The target is a colicin from Pseudomonadota: MANLPDWLVACFRIALLGEIYCNVWAIAVGFDDRNKVLIRYYLDREPTDFDLESIEIVAVNFDALRGGQEVKEVAVQCVYSAVRMNELDPLSGFIFARREYGMNVIRLPNSNVTSE

The starting binder is an antibody Fv: VH: DVQLQESGPSLVKPSQTLSLTCSVTGDSIISGHWSWIRKFPGNRLEYMGYVFKNGSIVYNPSLKSRISITRDTSKNQYYLDLNSVTTEDTATYYCANLGFKYWGQGTLVTVSA VL: DIVLTQSPATLSVTPGNSVSLSCRASQSVELFLHWYQQKSHESPRLLIKYASNPLSGIPSRFRGRGRGTRFRLSINSVETEDFGMYFCQQRSGTRYTFGGGTKLEIK

The site on the target combines a helical stretch from Asp49 to Leu65 with a neighboring strand from Glu73 to Gln77. The helical part mixes acidic residues (Asp49, Glu53, Glu56, Asp63) with nonpolar ones (Leu52, Ile55, Val60, Ala64). Nothing here has been tested at the bench, so structures and binding outcomes alike are computed predictions. Numbering runs sequentially along each chain, and each step edits the best design so far, called the parent.

The first step combines heavy-chain Y50L with light-chain E30Q/K49H. Heavy-chain Tyr50 grazes target Val60, while light-chain Glu30 hydrogen-bonds to target Gln77 and Lys49 forms a salt bridge with target Glu53. The variant is predicted to bind worse and is dropped. Leu50 has no lasting contact, Gln30 only skims the strand, and His49 hydrogen-bonds to target Asp49. The pose shifts, costing light-chain packing on target Leu52 and Ile55. The original polar contacts may help hold the Fv in register.

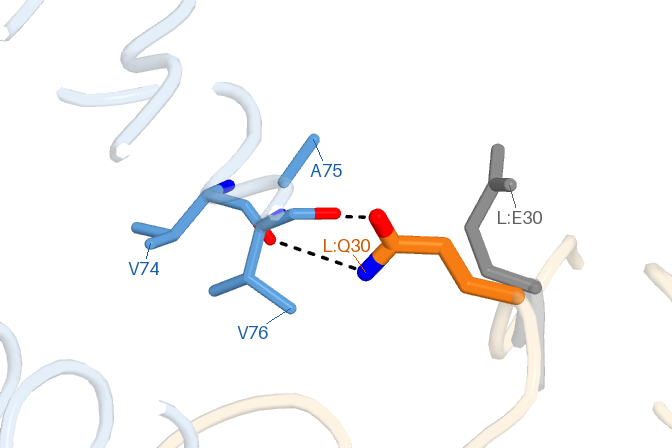
Light-chain E30Q near target Val74, Ala75 and Val76, with the old binder laid onto the new pose, the old side chain gray, the new one orange and target residues blue. Dashes in these pictures mark polar contacts in a single prediction; the text goes by what most predictions agree on, which may be fewer bonds.

Next comes light-chain F32L/Y50Q/R91K. Phe32 rests against target Leu52, Ile55, Glu56 and Val76. Tyr50 covers target Asp49, Leu52, Glu53 and Glu56, hydrogen-bonding to Glu56 and the Glu53 backbone, and Arg91 forms a salt bridge with target Glu56. The combination is predicted to be severely damaging, and no reliable pose emerges. Removing both rings while changing the cation probably dismantles the fit around target Glu56.

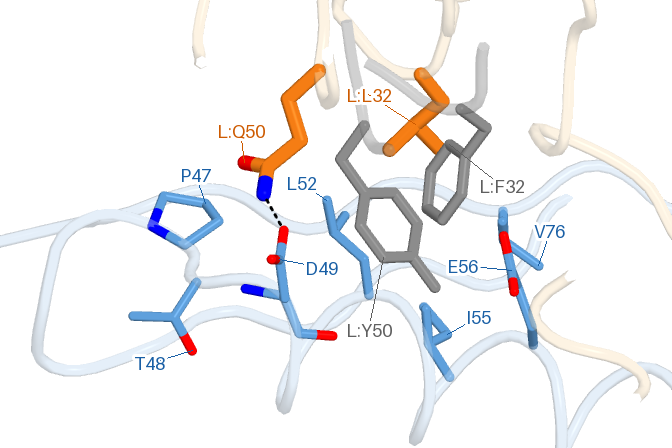
Light-chain Y50Q and F32L beside target Asp49, Leu52, Ile55, Glu56 and Val76.

Light-chain F32Y/S92F adds a hydroxyl to that same Phe32 ring and enlarges Ser92, whose backbone hydrogen-bonds to the backbone of target Val76. This pair is expected to hurt badly. The complex cannot be modelled with confidence, so crowding by either larger side chain is only a guess.

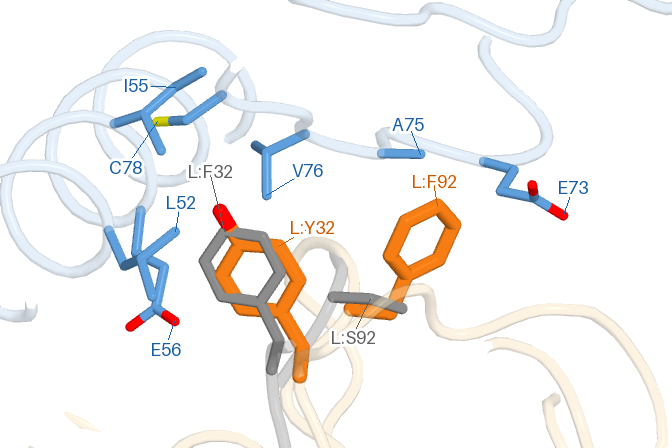
Light-chain F32Y/S92F with target Leu52, Ile55, Glu56, Ala75 and Val76.

Light-chain Y50N/G93Y shrinks the tyrosine lying across the target helix and puts a ring on Gly93, which brushes target Val74 and Ala75. The pair is predicted to be tolerated, without gain, and the parent stays. Asn50 hydrogen-bonds to target Asp49 and touches Leu52, Tyr93 lies against target Glu73 and Ala75, and light-chain Thr94 gains a backbone hydrogen bond with target Val74. Gains on the strand may offset losses on the helix.

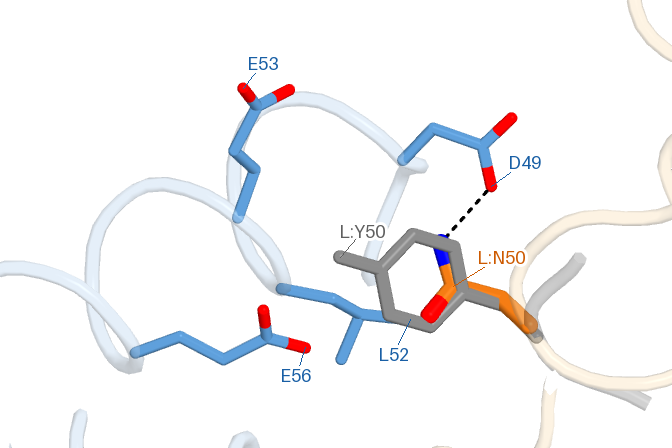
Light-chain Y50N facing target Asp49, Leu52, Glu53 and Glu56.

Heavy-chain F52V/S56N alters CDR-H2, where Phe52 leans on target Val60 and Ser56 scarcely reaches target Ala64. The step is predicted to boost binding and becomes the parent. Val52 keeps the Val60 contact, and Asn56 settles against Ala64. A smaller residue at 52 may let the loop sit closer, although neither edit is tested alone.

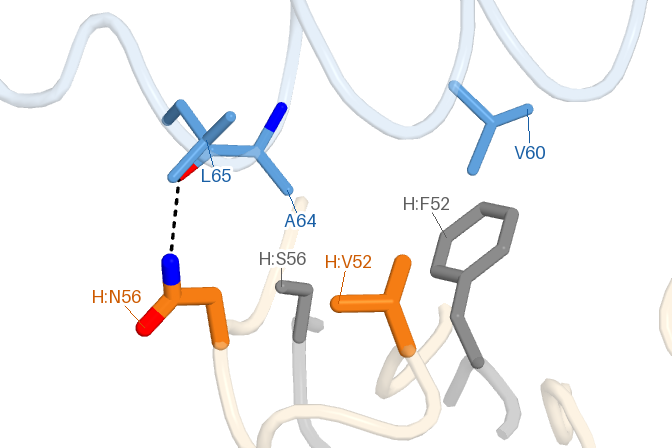
Heavy-chain F52V/S56N near target Val60, Ala64 and Leu65.

Heavy-chain Y50F is then paired with light-chain L31R. In this parent the tyrosine contacts target Val60, and the leucine contacts target Leu52. Predicted binding is essentially unchanged, and neither edit is kept. Phe50 still meets Val60, while Arg31 forms a salt bridge with target Asp49 and a hydrogen bond to the backbone of target Pro47. These polar contacts seem only to repay the lost nonpolar one.

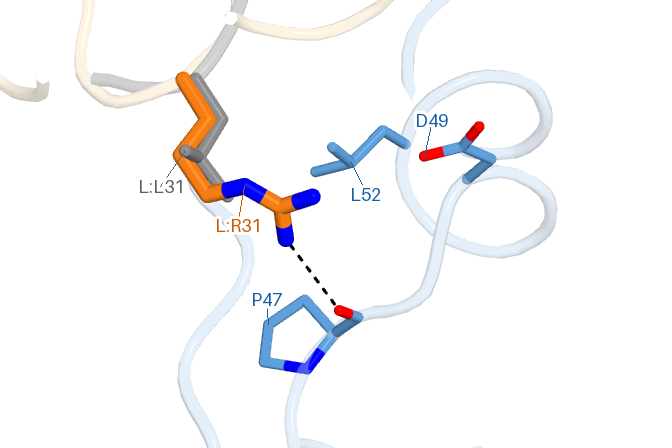
Light-chain L31R with target Pro47, Asp49 and Leu52.

Light-chain Y50N/Y96R again replaces the tyrosine spanning the helix, now together with Tyr96, which lightly touches target Val60. The result is computed to be strongly unfavorable. Arg96 makes a salt bridge with target Glu56, but Asn50 retains only target Leu52, and light-chain Phe32 loses its Glu56 contact. The added charge apparently cannot replace aromatic packing, and may itself disturb the site.

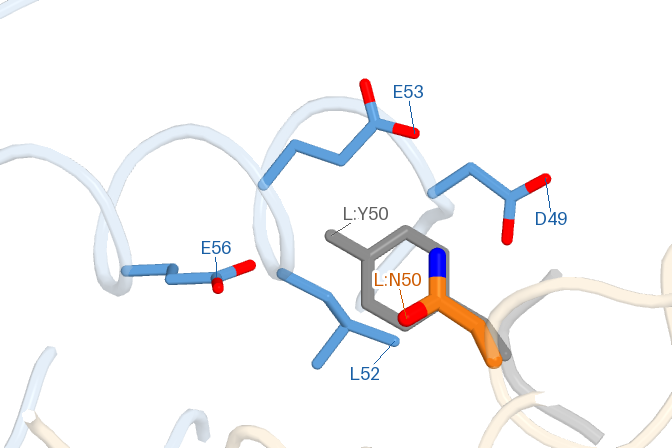
Light-chain Y50N alongside target Asp49, Leu52, Glu53 and Glu56.

Light-chain Y50V/R91I puts branched nonpolar side chains in place of the tyrosine and arginine that bond to target Glu56. This variant is predicted to bind far worse, and its placement is uncertain. A likely reason is that the carboxylate is left without those polar partners.

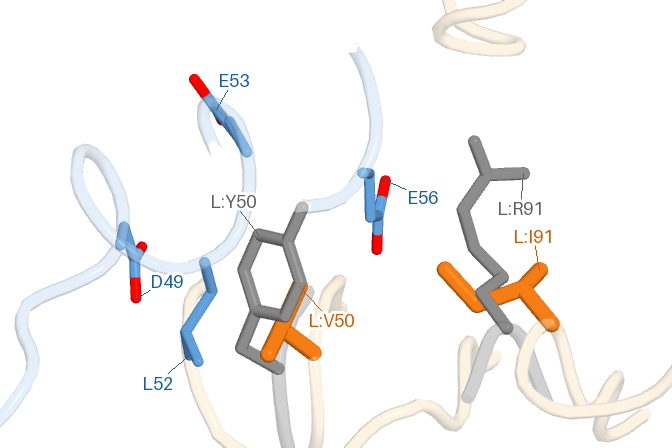
Light-chain Y50V/R91I laid onto the parent's pose, with target Asp49, Leu52, Glu53 and Glu56.

Heavy-chain Y50N and light-chain Y50L follow, replacing the ring on target Val60 and the ring stretching from target Asp49 to Glu56. Together they are predicted to diminish binding sharply. There is no trustworthy structure to inspect, but losing broad contact at separate points on the helix is a plausible cause.

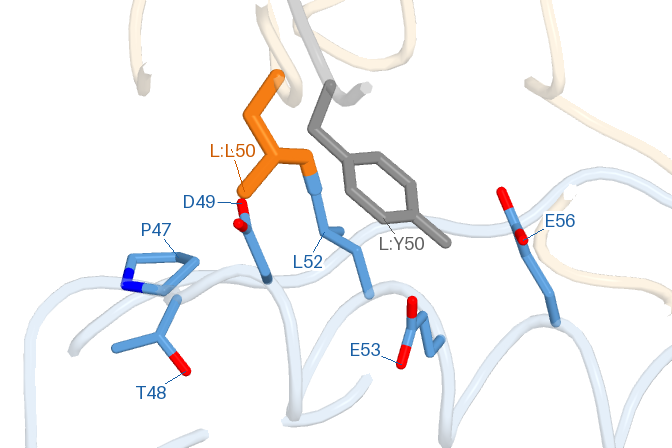
Light-chain Y50L near target Asp49, Leu52, Glu53 and Glu56.

Light-chain F32V/G93Y/T94N changes the phenylalanine bridging helix and strand, the glycine skimming the strand, and Thr94. That threonine nestles among target Ala59, Val60, Asp63 and Val74 and hydrogen-bonds to Asp63. The set is predicted to be highly damaging and yields no dependable pose. Since G93Y appeared earlier in a tolerated pair, suspicion falls on F32V, T94N or both.

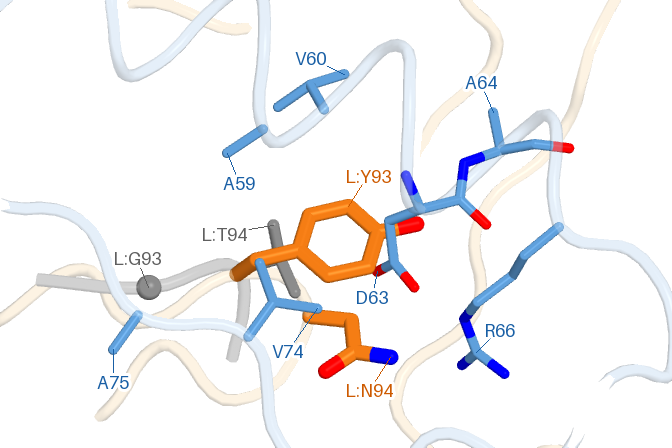
Light-chain G93Y/T94N laid onto the parent's pose, with target Ala59, Val60, Asp63, Val74 and Ala75.

Heavy-chain G32D/V58A comes with light-chain G93T. Gly32 has no stable target contact, Val58 touches target Asp63 and Ala64, and Gly93 just reaches the strand. These edits are expected to help, and all pass into the parent. Thr93 lies against target Glu73 and Ala75, Ala58 keeps only target Asp63, and Asp32 stays unengaged. Heavy-chain Tyr50 gains a hydrogen bond to target Asp63 and light-chain Thr94 a backbone bond to target Val74, though light-chain Glu30 lets go of target Gln77. The same backbone bond accompanied Y50N/G93Y, suggesting that a side chain at 93 steadies the loop against the strand.

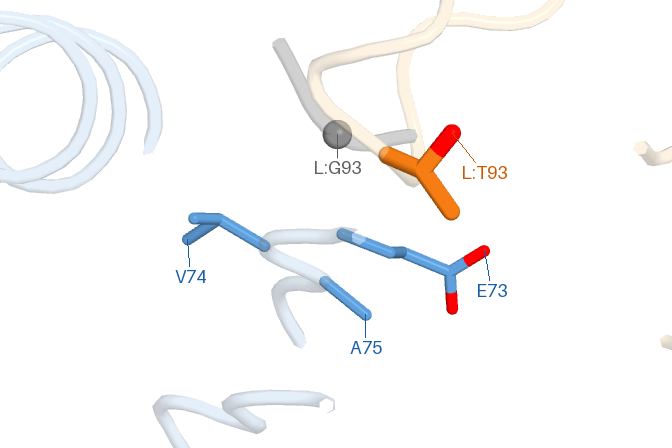
Light-chain G93T beside target Glu73, Val74 and Ala75.

Heavy-chain I57V joins light-chain R91N. Ile57 grazes target Ala64, whereas Arg91 lies along target Glu56 and pairs with its charge. The step is computed to be unfavorable. Val57 remains peripheral, and Asn91 offers Glu56 only a hydrogen bond. A short neutral amide is probably a poor substitute for the long cation.

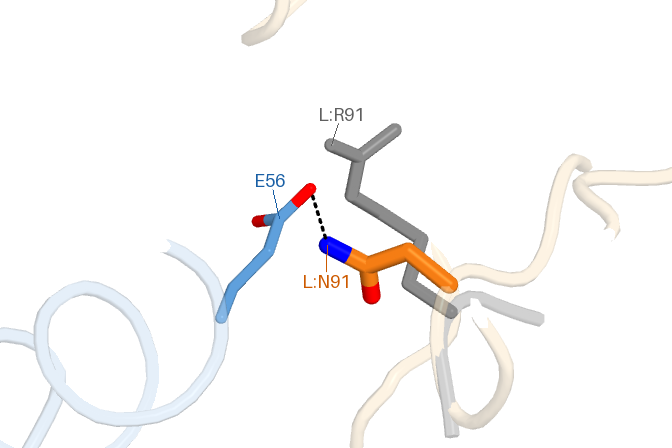
Light-chain R91N with target Glu56.

Heavy-chain L98F and light-chain S92F enlarge a CDR-H3 leucine touching target Val60 and the serine whose backbone pairs with target Val76. The combination is predicted to be advantageous and becomes the parent. Phe98 spreads over target Glu56, Ile57 and Val60, while Phe92 keeps the backbone bond and adds packing on target Ala75. Elsewhere, heavy-chain His33 hydrogen-bonds to target Asn61, heavy-chain Ala58 reaches target Ala64, and light-chain Glu30 recovers target Gln77. Both rings plausibly fill spare room. In hindsight, F32Y looks the likelier problem in F32Y/S92F, although the parent was different.

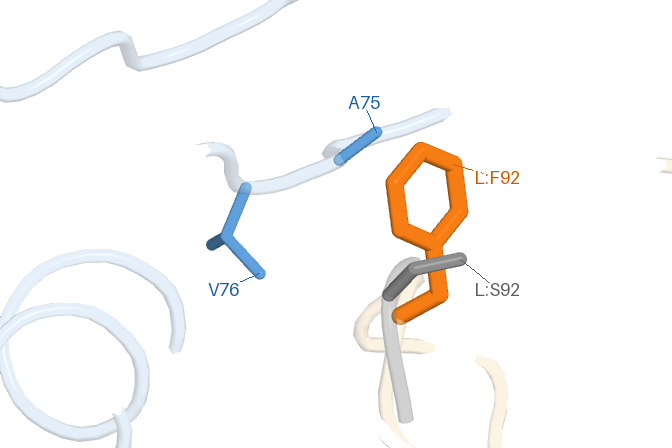
Light-chain S92F next to target Ala75 and Val76.

Heavy-chain V52W is tried with light-chain T94R/R95Q. Val52 contacts target Val60 and Ala64, Thr94 bonds to target Asp63 and Val74, and Arg95 brushes target Val71 and Lys72. The variant is predicted to bind worse. Trp52 turns to target Asn61, and Gln95 stays marginal. Arg94 gains a salt bridge with target Glu56 but gives up the Asp63 hydrogen bond and Val60 contact. Heavy-chain His33 loses its bond to target Asn61 and Ala58 loses its packing, so the bulkier residues may be displacing their neighbors.

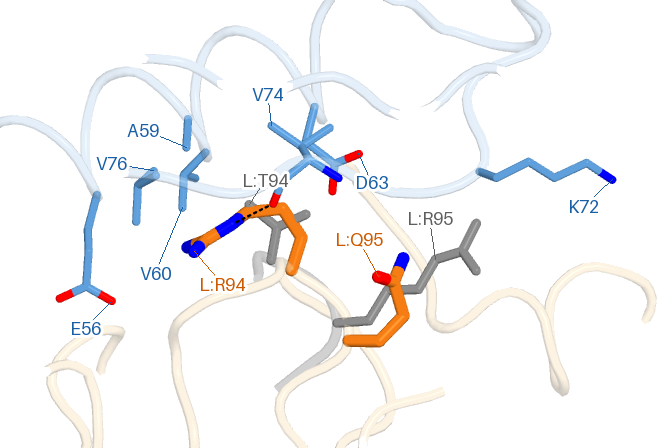
Light-chain T94R/R95Q with target Glu56, Ala59, Val60, Asp63, Lys72 and Val74.

Heavy-chain A58S/F98D and light-chain F32S bring polar groups to the alanine on target Asp63 and Ala64 and to the phenylalanines flanking target Glu56. The edits are predicted to diminish binding. Ser58 adds a hydrogen bond to target Asp63, and heavy-chain Lys53 finds a salt bridge with target Glu19. However, Asp98 and Ser32 hardly reach the helix, and light-chain Arg91 loses its packing on target Glu56. The missing rings, and perhaps an acid near an acidic surface, seem to outweigh the gains.

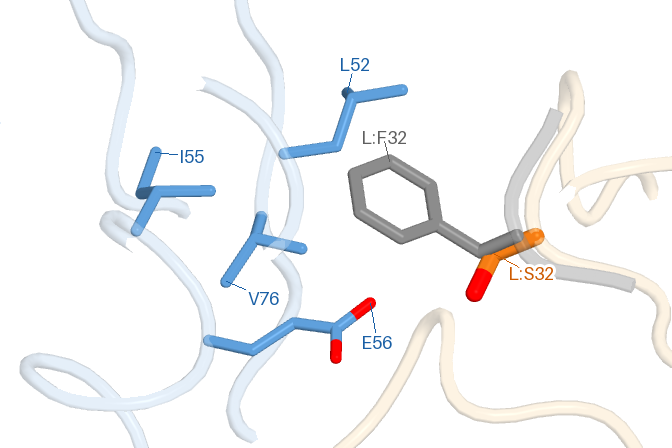
Light-chain F32S with target Leu52, Ile55, Glu56 and Val76.

Heavy-chain I57P accompanies light-chain E30D/F92Y. Ile57 skims target Ala64, Glu30 bonds to target Gln77, and Phe92 engages target Ala75 and Val76. The step is computed to be neutral, so the parent stands. Pro57 and Tyr92 reproduce the old contacts, while the shorter Asp30 has no steady partner, which suggests that the Gln77 bond matters little.

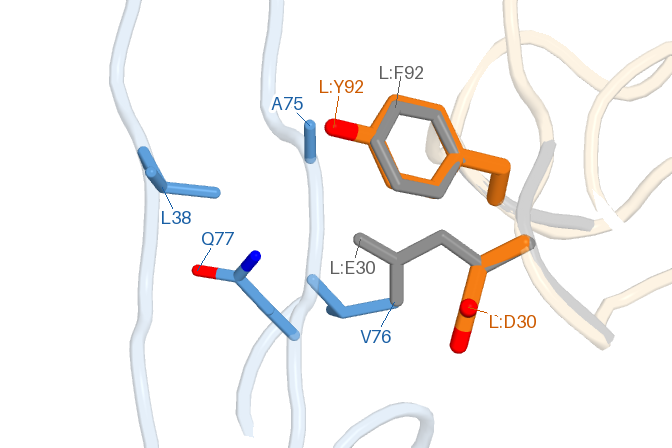
Light-chain E30D/F92Y near target Ala75, Val76 and Gln77.

The best design overall carries heavy-chain G32D/F52V/S56N/V58A/L98F and light-chain S92F/G93T. It has a confidently modelled interface and is predicted to bind far better than the start: VH: DVQLQESGPSLVKPSQTLSLTCSVTGDSIISDHWSWIRKFPGNRLEYMGYVVKNGNIAYNPSLKSRISITRDTSKNQYYLDLNSVTTEDTATYYCANFGFKYWGQGTLVTVSA VL: DIVLTQSPATLSVTPGNSVSLSCRASQSVELFLHWYQQKSHESPRLLIKYASNPLSGIPSRFRGRGRGTRFRLSINSVETEDFGMYFCQQRFTTRYTFGGGTKLEIK

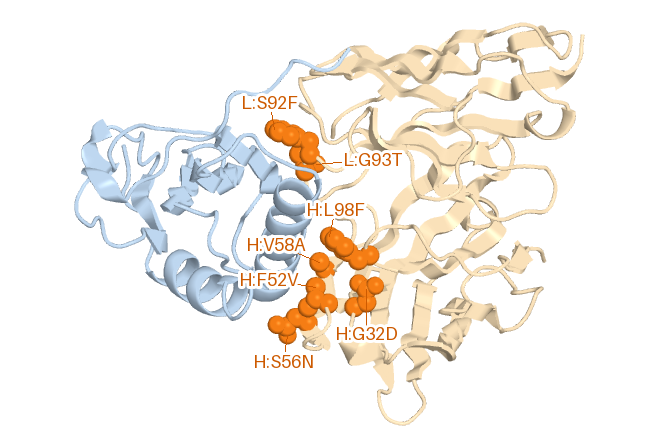
The whole final complex, with the target pale blue, the binder pale orange and side chains that differ from the start as orange spheres.

The predictions favor a binder that surrounds target Glu56 with aromatic rings and a long cation: light-chain Phe32, Tyr50 and Arg91, joined by heavy-chain Phe98. Every variant that alters light-chain Phe32 or Arg91 is predicted to bind worse, and replacing light-chain Tyr50 breaks even only alongside new strand contacts. Along the target strand, the models prefer backbone pairing from CDR-L3, with an aromatic residue at 92, a side chain such as threonine at 93, and compact Thr94 bonding to target Asp63. Near target Val60 and Ala64, they favor a ring at heavy-chain 50 and modest side chains at heavy-chain 52, 56 and 58. Light-chain Lys49 appears worth keeping opposite target Glu53.

Because the edits come in groups, these preferences are inferences. They argue against shrinking the central rings, neutralizing light-chain 91, crowding heavy-chain 52 or light-chain 94, and giving up close packing for an extra salt bridge to this acidic surface.